Designing an antibody against a Streptomyces glutaredoxin domain

The surface this antibody Fv covers is a largely helical patch of aromatic and leucine side chains, bordered by lysine and arginine. It belongs to our target, a glutaredoxin domain-containing protein from Streptomyces.

Target sequence: MTDEGVVVYWRPLCTYCLKLFLWLPFTRLRYTRVNIWKNPDAAAFVRSVADGNETVPTVTVAGRPLVNPSRKQLLEAVAAYAPHTRPRTE

Starting design: VH: EVQLVESGGGLVQPGGSLRLSCAASGYLSDDDFIHWVRQAPGKGLEWVGMIDFDLQRARFNPNFKDRFTISADTSKNTAYLQMNSLRAEDTAVYYCATDSDTNPAMSYWGQGTLVTVSS VL: DIQMTQSPSSLSASVGDRVTITCKSSQSLYSSDFLITFLAWYQQKPGKAPKLLIYWASTLQSGVPSRFSGSGSGTDFTLTISSLQPEDFATYYCQQDLSYPYTFGQGTKVEIK

Here is the predicted structure of the unmutated complex.
Amino acid sequence: MTDEGVVVYWRPLCTYCLKLFLWLPFTRLRYTRVNIWKNPDAAAFVRSVADGNETVPTVTVAGRPLVNPSRKQLLEAVAAYAPHTRPRTE
Amino acid sequence: EVQLVESGGGLVQPGGSLRLSCAASGYLSDDDFIHWVRQAPGKGLEWVGMIDFDLQRARFNPNFKDRFTISADTSKNTAYLQMNSLRAEDTAVYYCATDSDTNPAMSYWGQGTLVTVSS
Amino acid sequence: DIQMTQSPSSLSASVGDRVTITCKSSQSLYSSDFLITFLAWYQQKPGKAPKLLIYWASTLQSGVPSRFSGSGSGTDFTLTISSLQPEDFATYYCQQDLSYPYTFGQGTKVEIK
Repeated sequence: MTDEGVVVYWRPLCTYCLKLFLWLPFTRLRYTRVNIWKNPDAAAFVRSVADGNETVPTVTVAGRPLVNPSRKQLLEAVAAYAPHTRPRTE
Repeated sequence: EVQLVESGGGLVQPGGSLRLSCAASGYLSDDDFIHWVRQAPGKGLEWVGMIDFDLQRARFNPNFKDRFTISADTSKNTAYLQMNSLRAEDTAVYYCATDSDTNPAMSYWGQGTLVTVSS
Repeated sequence: DIQMTQSPSSLSASVGDRVTITCKSSQSLYSSDFLITFLAWYQQKPGKAPKLLIYWASTLQSGVPSRFSGSGSGTDFTLTISSLQPEDFATYYCQQDLSYPYTFGQGTKVEIK
């Protein structure tokens, strides 16, 4: 369950998820994404951190969950908990 | 609601340079993009590029990458299109546009500013 | 680059007519990952900026009259105006935002008789 980097839990047809995926590459952070519609364990994880709801996007930074975070919240969490997360090669 | 106002258009000679401004007023989110789109007289729309406002990183239509640069000044809530080595075929109305909270399509557009490159 | 081709280039129609405009992309605009078709339609009146009408192929933008509708998937798309009004005199553009660079169709001019 614990990840040392950035993991984005998302679903299809999620507007906020699409906007996040548009701007995340501009940060050049390394991240992975998990489609909760295709992964029941991931959906259960999201429910466990989002008050029983499948609220997406939900982002973990070094295993610490952020439910529907702002860009500022995400980048602050990376600086605090995963500063070793390298920018993607351009 | 966001309002966009372009400025800086005008007459310029071939080989010249011009910087266009796109001033945003109202509510521009951290994760919104500013796009530049141009339209030559009597022609269709051509996407020039976009910038992530806060990260100040841009993507370009390859046709413009060597001559045009997109930048932003977050303190002035303004994006810029720097155009260098201008040619007659760059004559166009230049629009800026941005997306909205609810979808990534270009929902809000400025009025456009005319650039005329004439020898 | 994804090429977008519109048909027809222009048309004339009477108020009340049903008007259809087609758009064809050189590649599928459907993402099986997102379950979204990345196709938008814009209206542009002379001397004005474009106005978003439809995104995701068939989703009507807020404030756009219900006589406008979009359909299609994959590479073939249609914008329909069910009952043409005098204010619908304009040029219509399709646009893909699946991949960079974003590209527009060449436009379809609708003239009202």

Every structure and every change in binding here is computed, not measured. Binder residues carry HC or LC, for heavy or light chain, and all others are the target's. Numbering runs sequentially along each chain. Each mutant is made from and compared with the baseline, the best design so far.

Does LC Leu35Gly weaken binding?

Prediction: Yes, it does. This CDR-L1 leucine rests against the target's loop residues Pro12 and Leu13, whereas glycine only grazes Leu13. Lost hydrophobic contact is the likely cost, perhaps along with a looser loop.

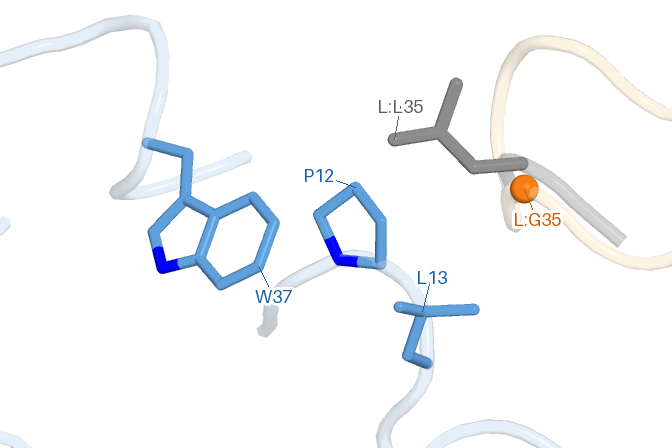
LC Leu35Gly with target Pro12, Leu13 and Trp37, showing the old side chain in gray, the new in orange and target residues in blue. Here and below, any dashes link polar atoms that lie close in one sampled model; only those that persist from model to model count as bonds in the text.

How does predicted affinity change with HC Asp101Val and LC Phe34Val?

Prediction: It falls sharply. In CDR-H3, either residue at HC 101 only skims Thr15, Tyr16 and Lys19. In CDR-L1, valine still meets Trp10, Leu18 and Phe21, but phenylalanine's backbone-to-backbone hydrogen bond with Leu13 is gone. A short, branched residue may fit poorly here, though neither edit is tested alone.

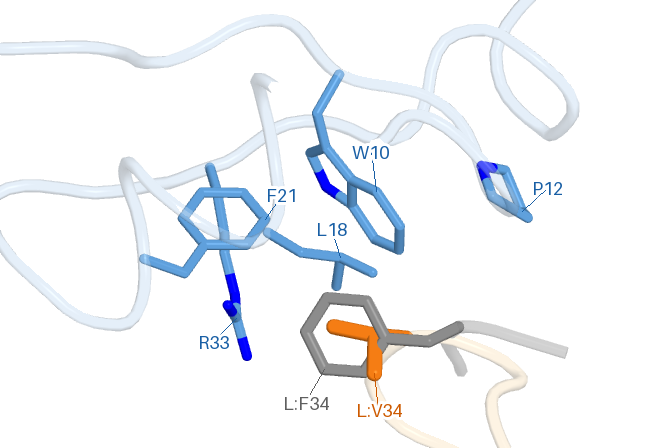
LC Phe34Val with target Trp10, Pro12, Leu18, Phe21 and Arg33.

Is the HC Arg59Asn mutant better, worse or the same as the baseline for binding?

Prediction: About the same. Both side chains at this CDR-H2 position lie against Phe26, which suggests that arginine's length and charge are dispensable. The baseline stays, as it does after any tie.

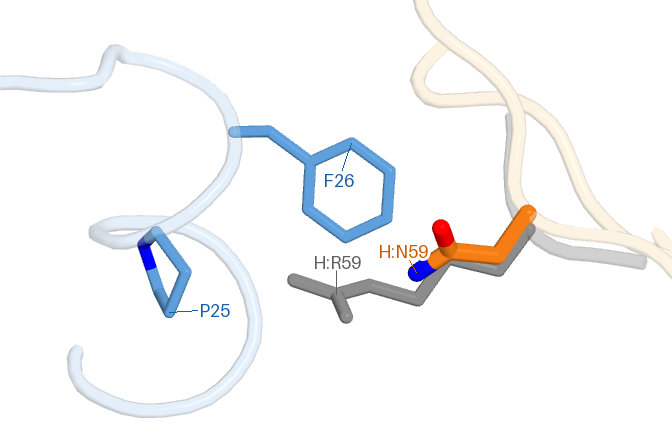
HC Arg59Asn beside target Pro25 and Phe26.

Do HC Asp32Glu and HC Arg59Met together weaken binding?

Prediction: No, binding looks unaffected. In CDR-H1, aspartate's salt bridge to Lys19 gives way to glutamate's faint contact with Lys19 and Arg71, while methionine keeps the contact with Phe26. Unless the edits offset each other, that salt bridge seems worth little.

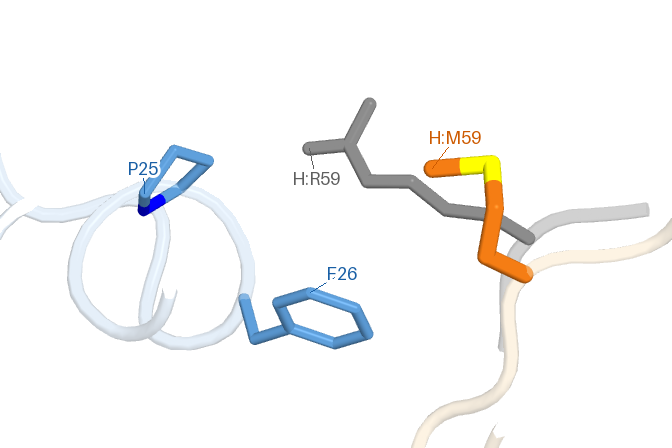
HC Arg59Met beside target Pro25 and Phe26.

What happens to predicted affinity with HC Arg57Glu and LC Ile36Leu?

Prediction: It holds steady. HC Arg57, in CDR-H2, hydrogen-bonds to the backbone of Phe26 but sits near the like charge of Arg28. Glutamate trades that bond for a salt bridge to Arg28. In CDR-L1, the new leucine keeps Leu13 and loses Leu18. Gains and losses may cancel.

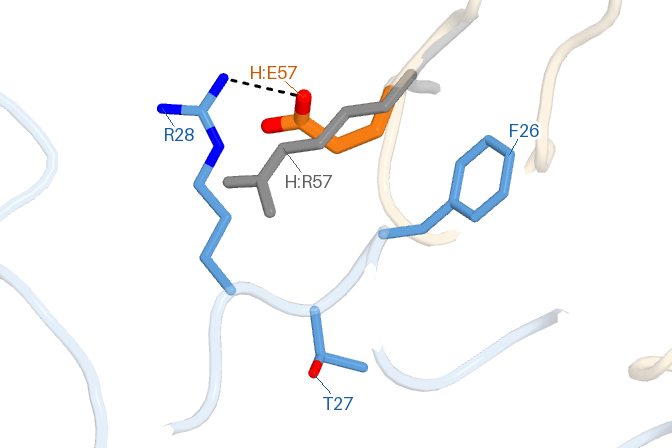
HC Arg57Glu with target Phe26, Thr27 and Arg28.

Is a mutant with HC Leu55Gly and HC Ser100Ala better, worse or the same?

Prediction: Worse. Glycine gives up the CDR-H2 leucine's contacts with Phe26, Thr27 and Arg71. In CDR-H3, alanine loses serine's backbone hydrogen bond to Lys19. Neighboring residues form such bonds instead, but HC Asp99 loses its salt bridge to that lysine. Either edit could be responsible.

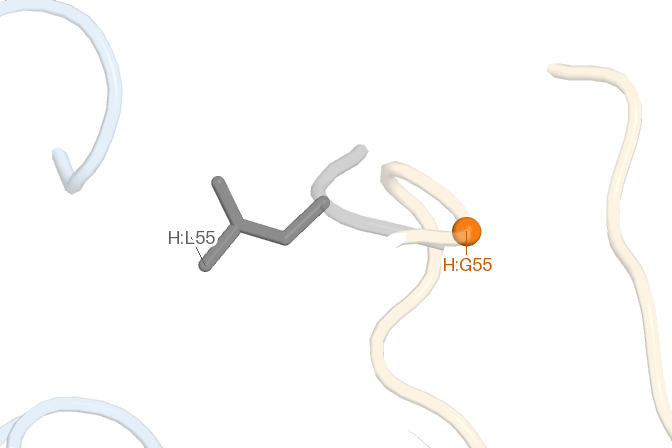
HC Leu55Gly, with the old binder laid onto the new pose and no target residue near enough to draw.

Does HC Asp32Ser weaken binding?

Prediction: No, it strengthens it, and this mutant becomes the baseline. The salt bridge to Lys19 disappears and serine makes no lasting contact, so the contacts do not explain the gain. Perhaps a small neutral residue eases repulsion in a loop that also carries HC Asp30 and HC Asp31, which the earlier glutamate could not do.

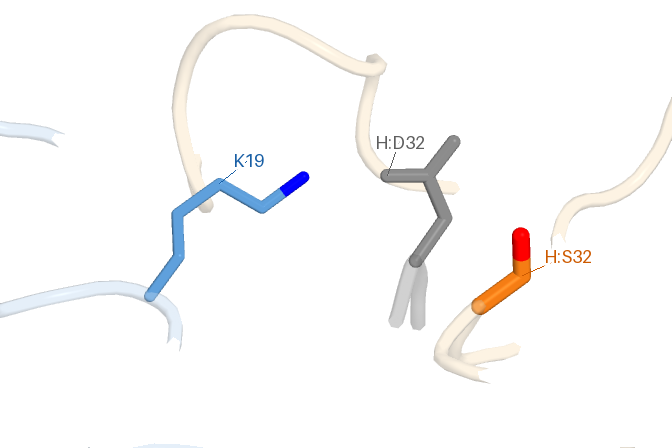
HC Asp32Ser near target Lys19.

How does predicted affinity respond to LC Tyr100Gly and LC Tyr102Met?

Prediction: It falls. Both CDR-L3 tyrosines brush Leu22, and LC Tyr100 also brushes Phe26, while their replacements make no stable contact. Across the interface, HC Asp31 loses Trp23 and HC Asp30 loses Lys72. The rings may matter mostly as support for neighboring loops.

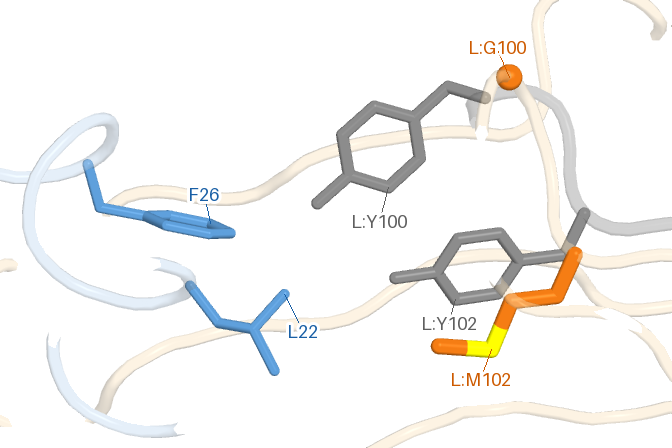
LC Tyr100Gly and LC Tyr102Met with target Leu22 and Phe26.

Do HC Arg59Met and HC Pro104Leu leave binding better, worse or the same?

Prediction: Worse. Methionine again keeps Phe26. In CDR-H3, proline only skims Lys19 and Leu22, while leucine presses against both and Leu18, yet CDR-H1 loses its hydrogen bonds to Trp23 and Lys72. Since HC 59 tolerates change in earlier mutants, suspicion falls on losing proline's rigidity.

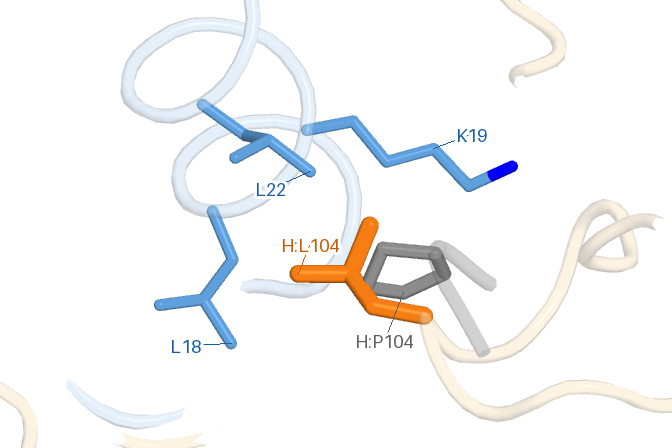
HC Pro104Leu with target Leu18, Lys19 and Leu22.

Does HC Asp52Trp weaken binding?

Prediction: Yes, it does. This CDR-H2 aspartate touches Phe26 and forms a salt bridge with Arg71. Tryptophan lies against Trp23, Phe26 and Arg71 but cannot make the bridge, and the same CDR-H1 hydrogen bonds disappear. Extra nonpolar contact apparently fails to repay those polar losses.

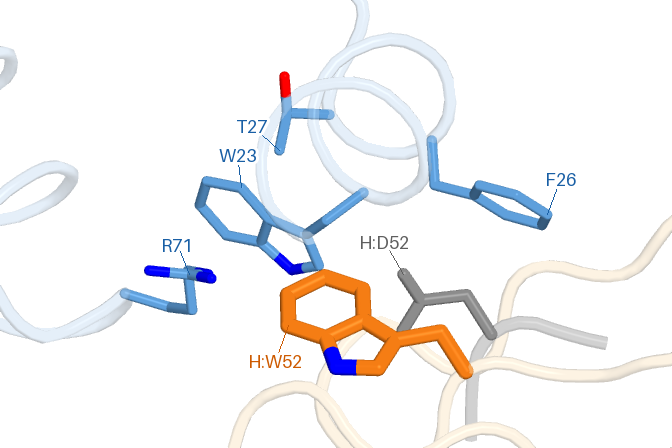
HC Asp52Trp among target Trp23, Phe26, Thr27 and Arg71.

What do HC Asp30Glu and LC Phe34Arg do to predicted affinity?

Prediction: It falls steeply. In the baseline, HC Asp30 hydrogen-bonds with Arg71 and Lys72, and LC Phe34 nestles among Trp10, Leu18 and Phe21. The mutant cannot be placed reliably on the target, so its contacts are unknown. Putting a charge into that hydrophobic cluster is a plausible cause.

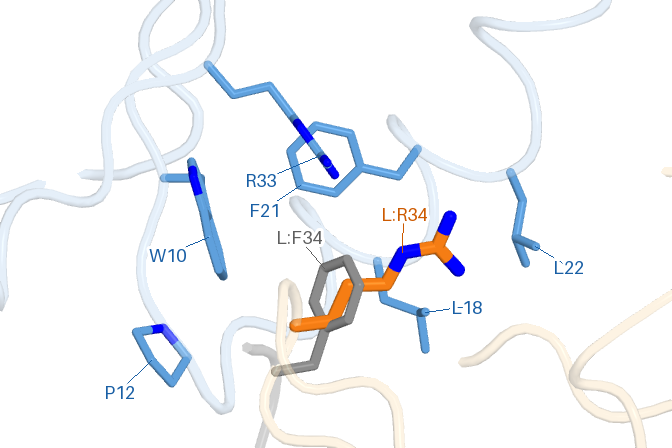
LC Phe34Arg with target Trp10, Pro12, Leu18, Phe21, Leu22 and Arg33.

Is the HC Phe33Trp mutant better, worse or the same as the baseline?

Prediction: Worse. This CDR-H1 phenylalanine sits against Leu22, Trp23 and Phe26. Tryptophan keeps those partners and adds Lys19, but HC Asp31 trades Trp23 for Lys19, and HC Asp30 loses Lys72. The larger ring seems to unsettle its neighbors.

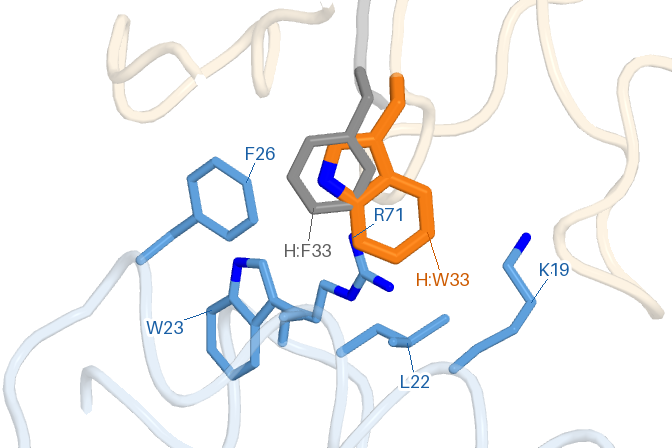
HC Phe33Trp among target Lys19, Leu22, Trp23, Phe26 and Arg71.

Does HC Asp30Glu alone weaken binding?

Prediction: No, binding looks unchanged. Glutamate preserves the hydrogen bonds with Arg71 and Lys72 and adds further contact with Arg71. This points to LC Phe34Arg as the main cause of the steep predicted fall when the two are paired.

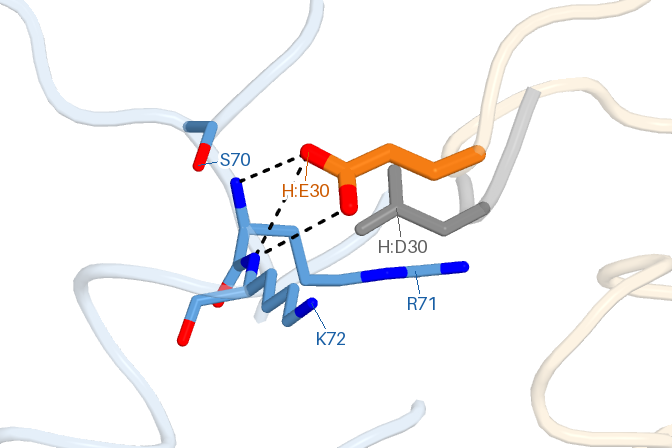
HC Asp30Glu beside target Ser70, Arg71 and Lys72.

How does predicted affinity change with HC Arg57Pro and LC Leu35His?

Prediction: It falls a long way. Proline still touches Phe26 but loses the hydrogen bond to its backbone and the contact with Arg28. Histidine keeps only Pro12, where leucine in this baseline also reaches Leu13 and Trp37. A constrained CDR-H2 backbone and a more polar CDR-L1 could both contribute.

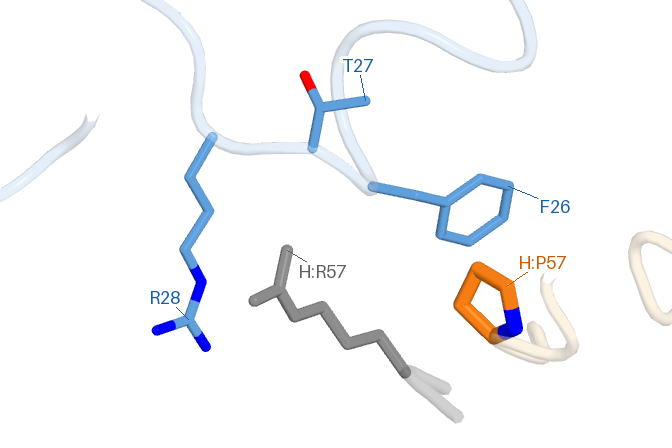
HC Arg57Pro with target Phe26, Thr27 and Arg28.

Is a mutant with HC Ser32Ala and LC Phe34Met better, worse or the same?

Prediction: Better, and both edits enter the baseline. Alanine, like serine, has no lasting target contact. Methionine retains Trp10, Leu18, Phe21 and the backbone hydrogen bond with Leu13. Its flexible chain may fit the cluster more comfortably, but the unchanged contacts give no explanation, and neither edit can take the credit alone.

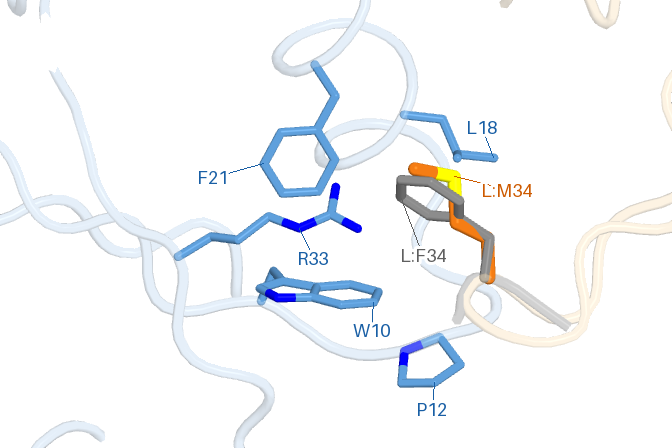
LC Phe34Met with target Trp10, Pro12, Leu18, Phe21 and Arg33.

Do HC Arg57Lys and LC Asp33Glu weaken binding?

Prediction: Yes, they do. Lysine stays against Phe26 but loses arginine's hydrogen bond there, its contact with Arg28 and the salt bridge it makes to Glu90 in this baseline. In CDR-L1, glutamate keeps aspartate's partners, Trp10 and Arg33, although nearby LC Met34 and LC Ile36 lose hydrophobic contacts. Conserving charge does not guarantee a conserved interface.

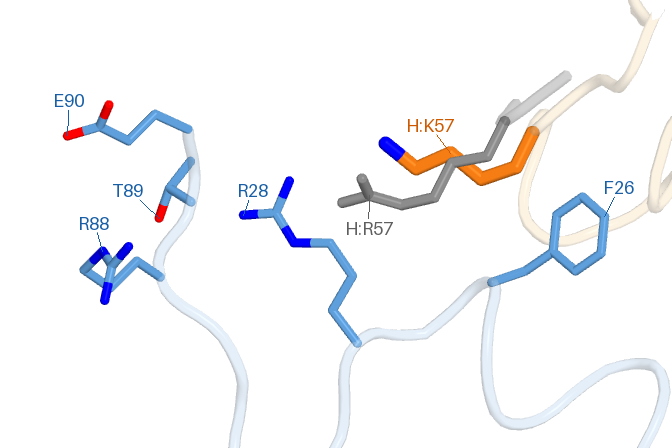
HC Arg57Lys with target Phe26, Arg28, Arg88, Thr89 and Glu90.

What happens to predicted affinity with LC Thr59Ile?

Prediction: It holds steady. Neither side chain at this CDR-L2 position makes a persistent contact with the target, which probably explains the indifference.

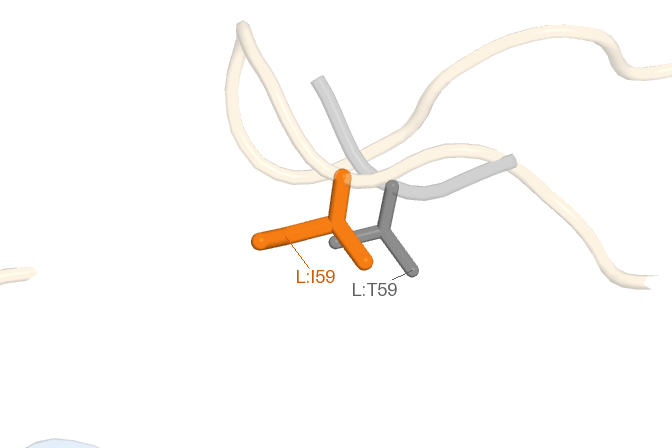
LC Thr59Ile, with no target residue near enough to draw.

Is LC Asp33Glu alone better, worse or the same as the baseline?

Prediction: About the same. Either acid rests on Trp10 and forms a salt bridge with the target's Arg33. The predicted loss in the earlier pairing therefore probably comes from HC Arg57Lys.

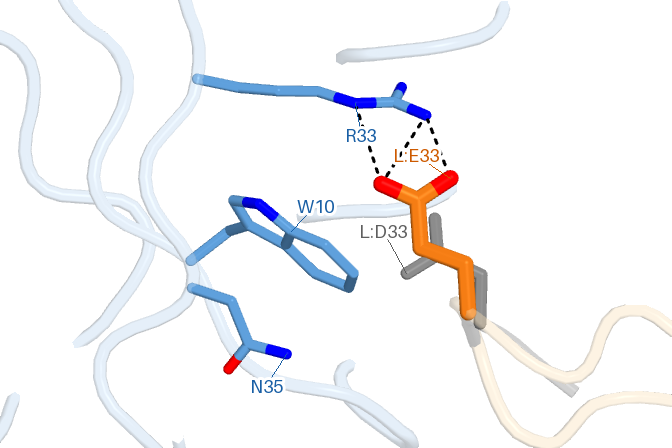
LC Asp33Glu with target Trp10, Arg33 and Asn35.

The best design overall carries HC Asp32Ala, reached by way of serine, and LC Phe34Met. It is predicted to bind better than the start, with moderate confidence in its modelled interface.

Final design: VH: EVQLVESGGGLVQPGGSLRLSCAASGYLSDDAFIHWVRQAPGKGLEWVGMIDFDLQRARFNPNFKDRFTISADTSKNTAYLQMNSLRAEDTAVYYCATDSDTNPAMSYWGQGTLVTVSS VL: DIQMTQSPSSLSASVGDRVTITCKSSQSLYSSDMLITFLAWYQQKPGKAPKLLIYWASTLQSGVPSRFSGSGSGTDFTLTISSLQPEDFATYYCQQDLSYPYTFGQGTKVEIK

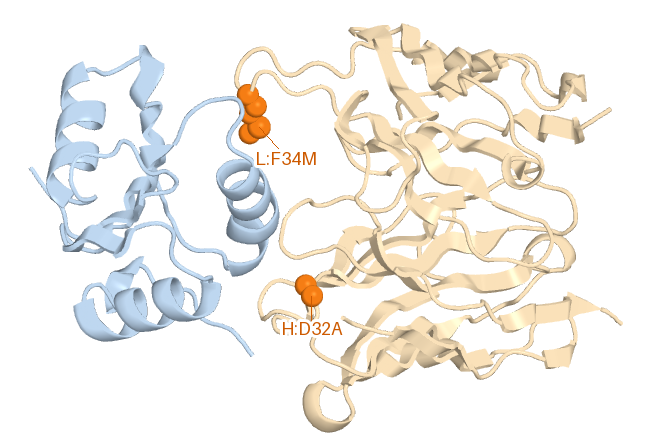
The whole final complex, with the target pale blue, the binder pale orange and the changed side chains, HC Ala32 and LC Met34, as orange spheres.

So what does this target want from a binder? The predictions favor hydrophobic cover over two patches. Around Trp10, Leu13, Leu18 and Phe21, they favor methionine or phenylalanine at LC 34, its backbone bonded to Leu13, with leucine at LC 35 and an aliphatic residue at LC 36. Around Leu22, Trp23 and Phe26, they favor keeping HC Phe33 and HC Leu55.

At the charged rim, the favored design pairs HC Asp52 with Arg71, HC Asp99 with Lys19, and either acid at LC 33 with Arg33. HC 30 also accepts either acid, HC 59 is tolerant, and HC 32 does best small and neutral. At HC 57, arginine or possibly glutamate looks preferable to lysine or proline.

The predictions argue against tryptophan at HC 33 or HC 52 and glycine at LC 35. With less certainty, because the edits come in pairs, they also disfavor valine or arginine at LC 34, and replacing HC Pro104 or the CDR-L3 tyrosines. On this surface, added contacts alone do not mean higher predicted affinity.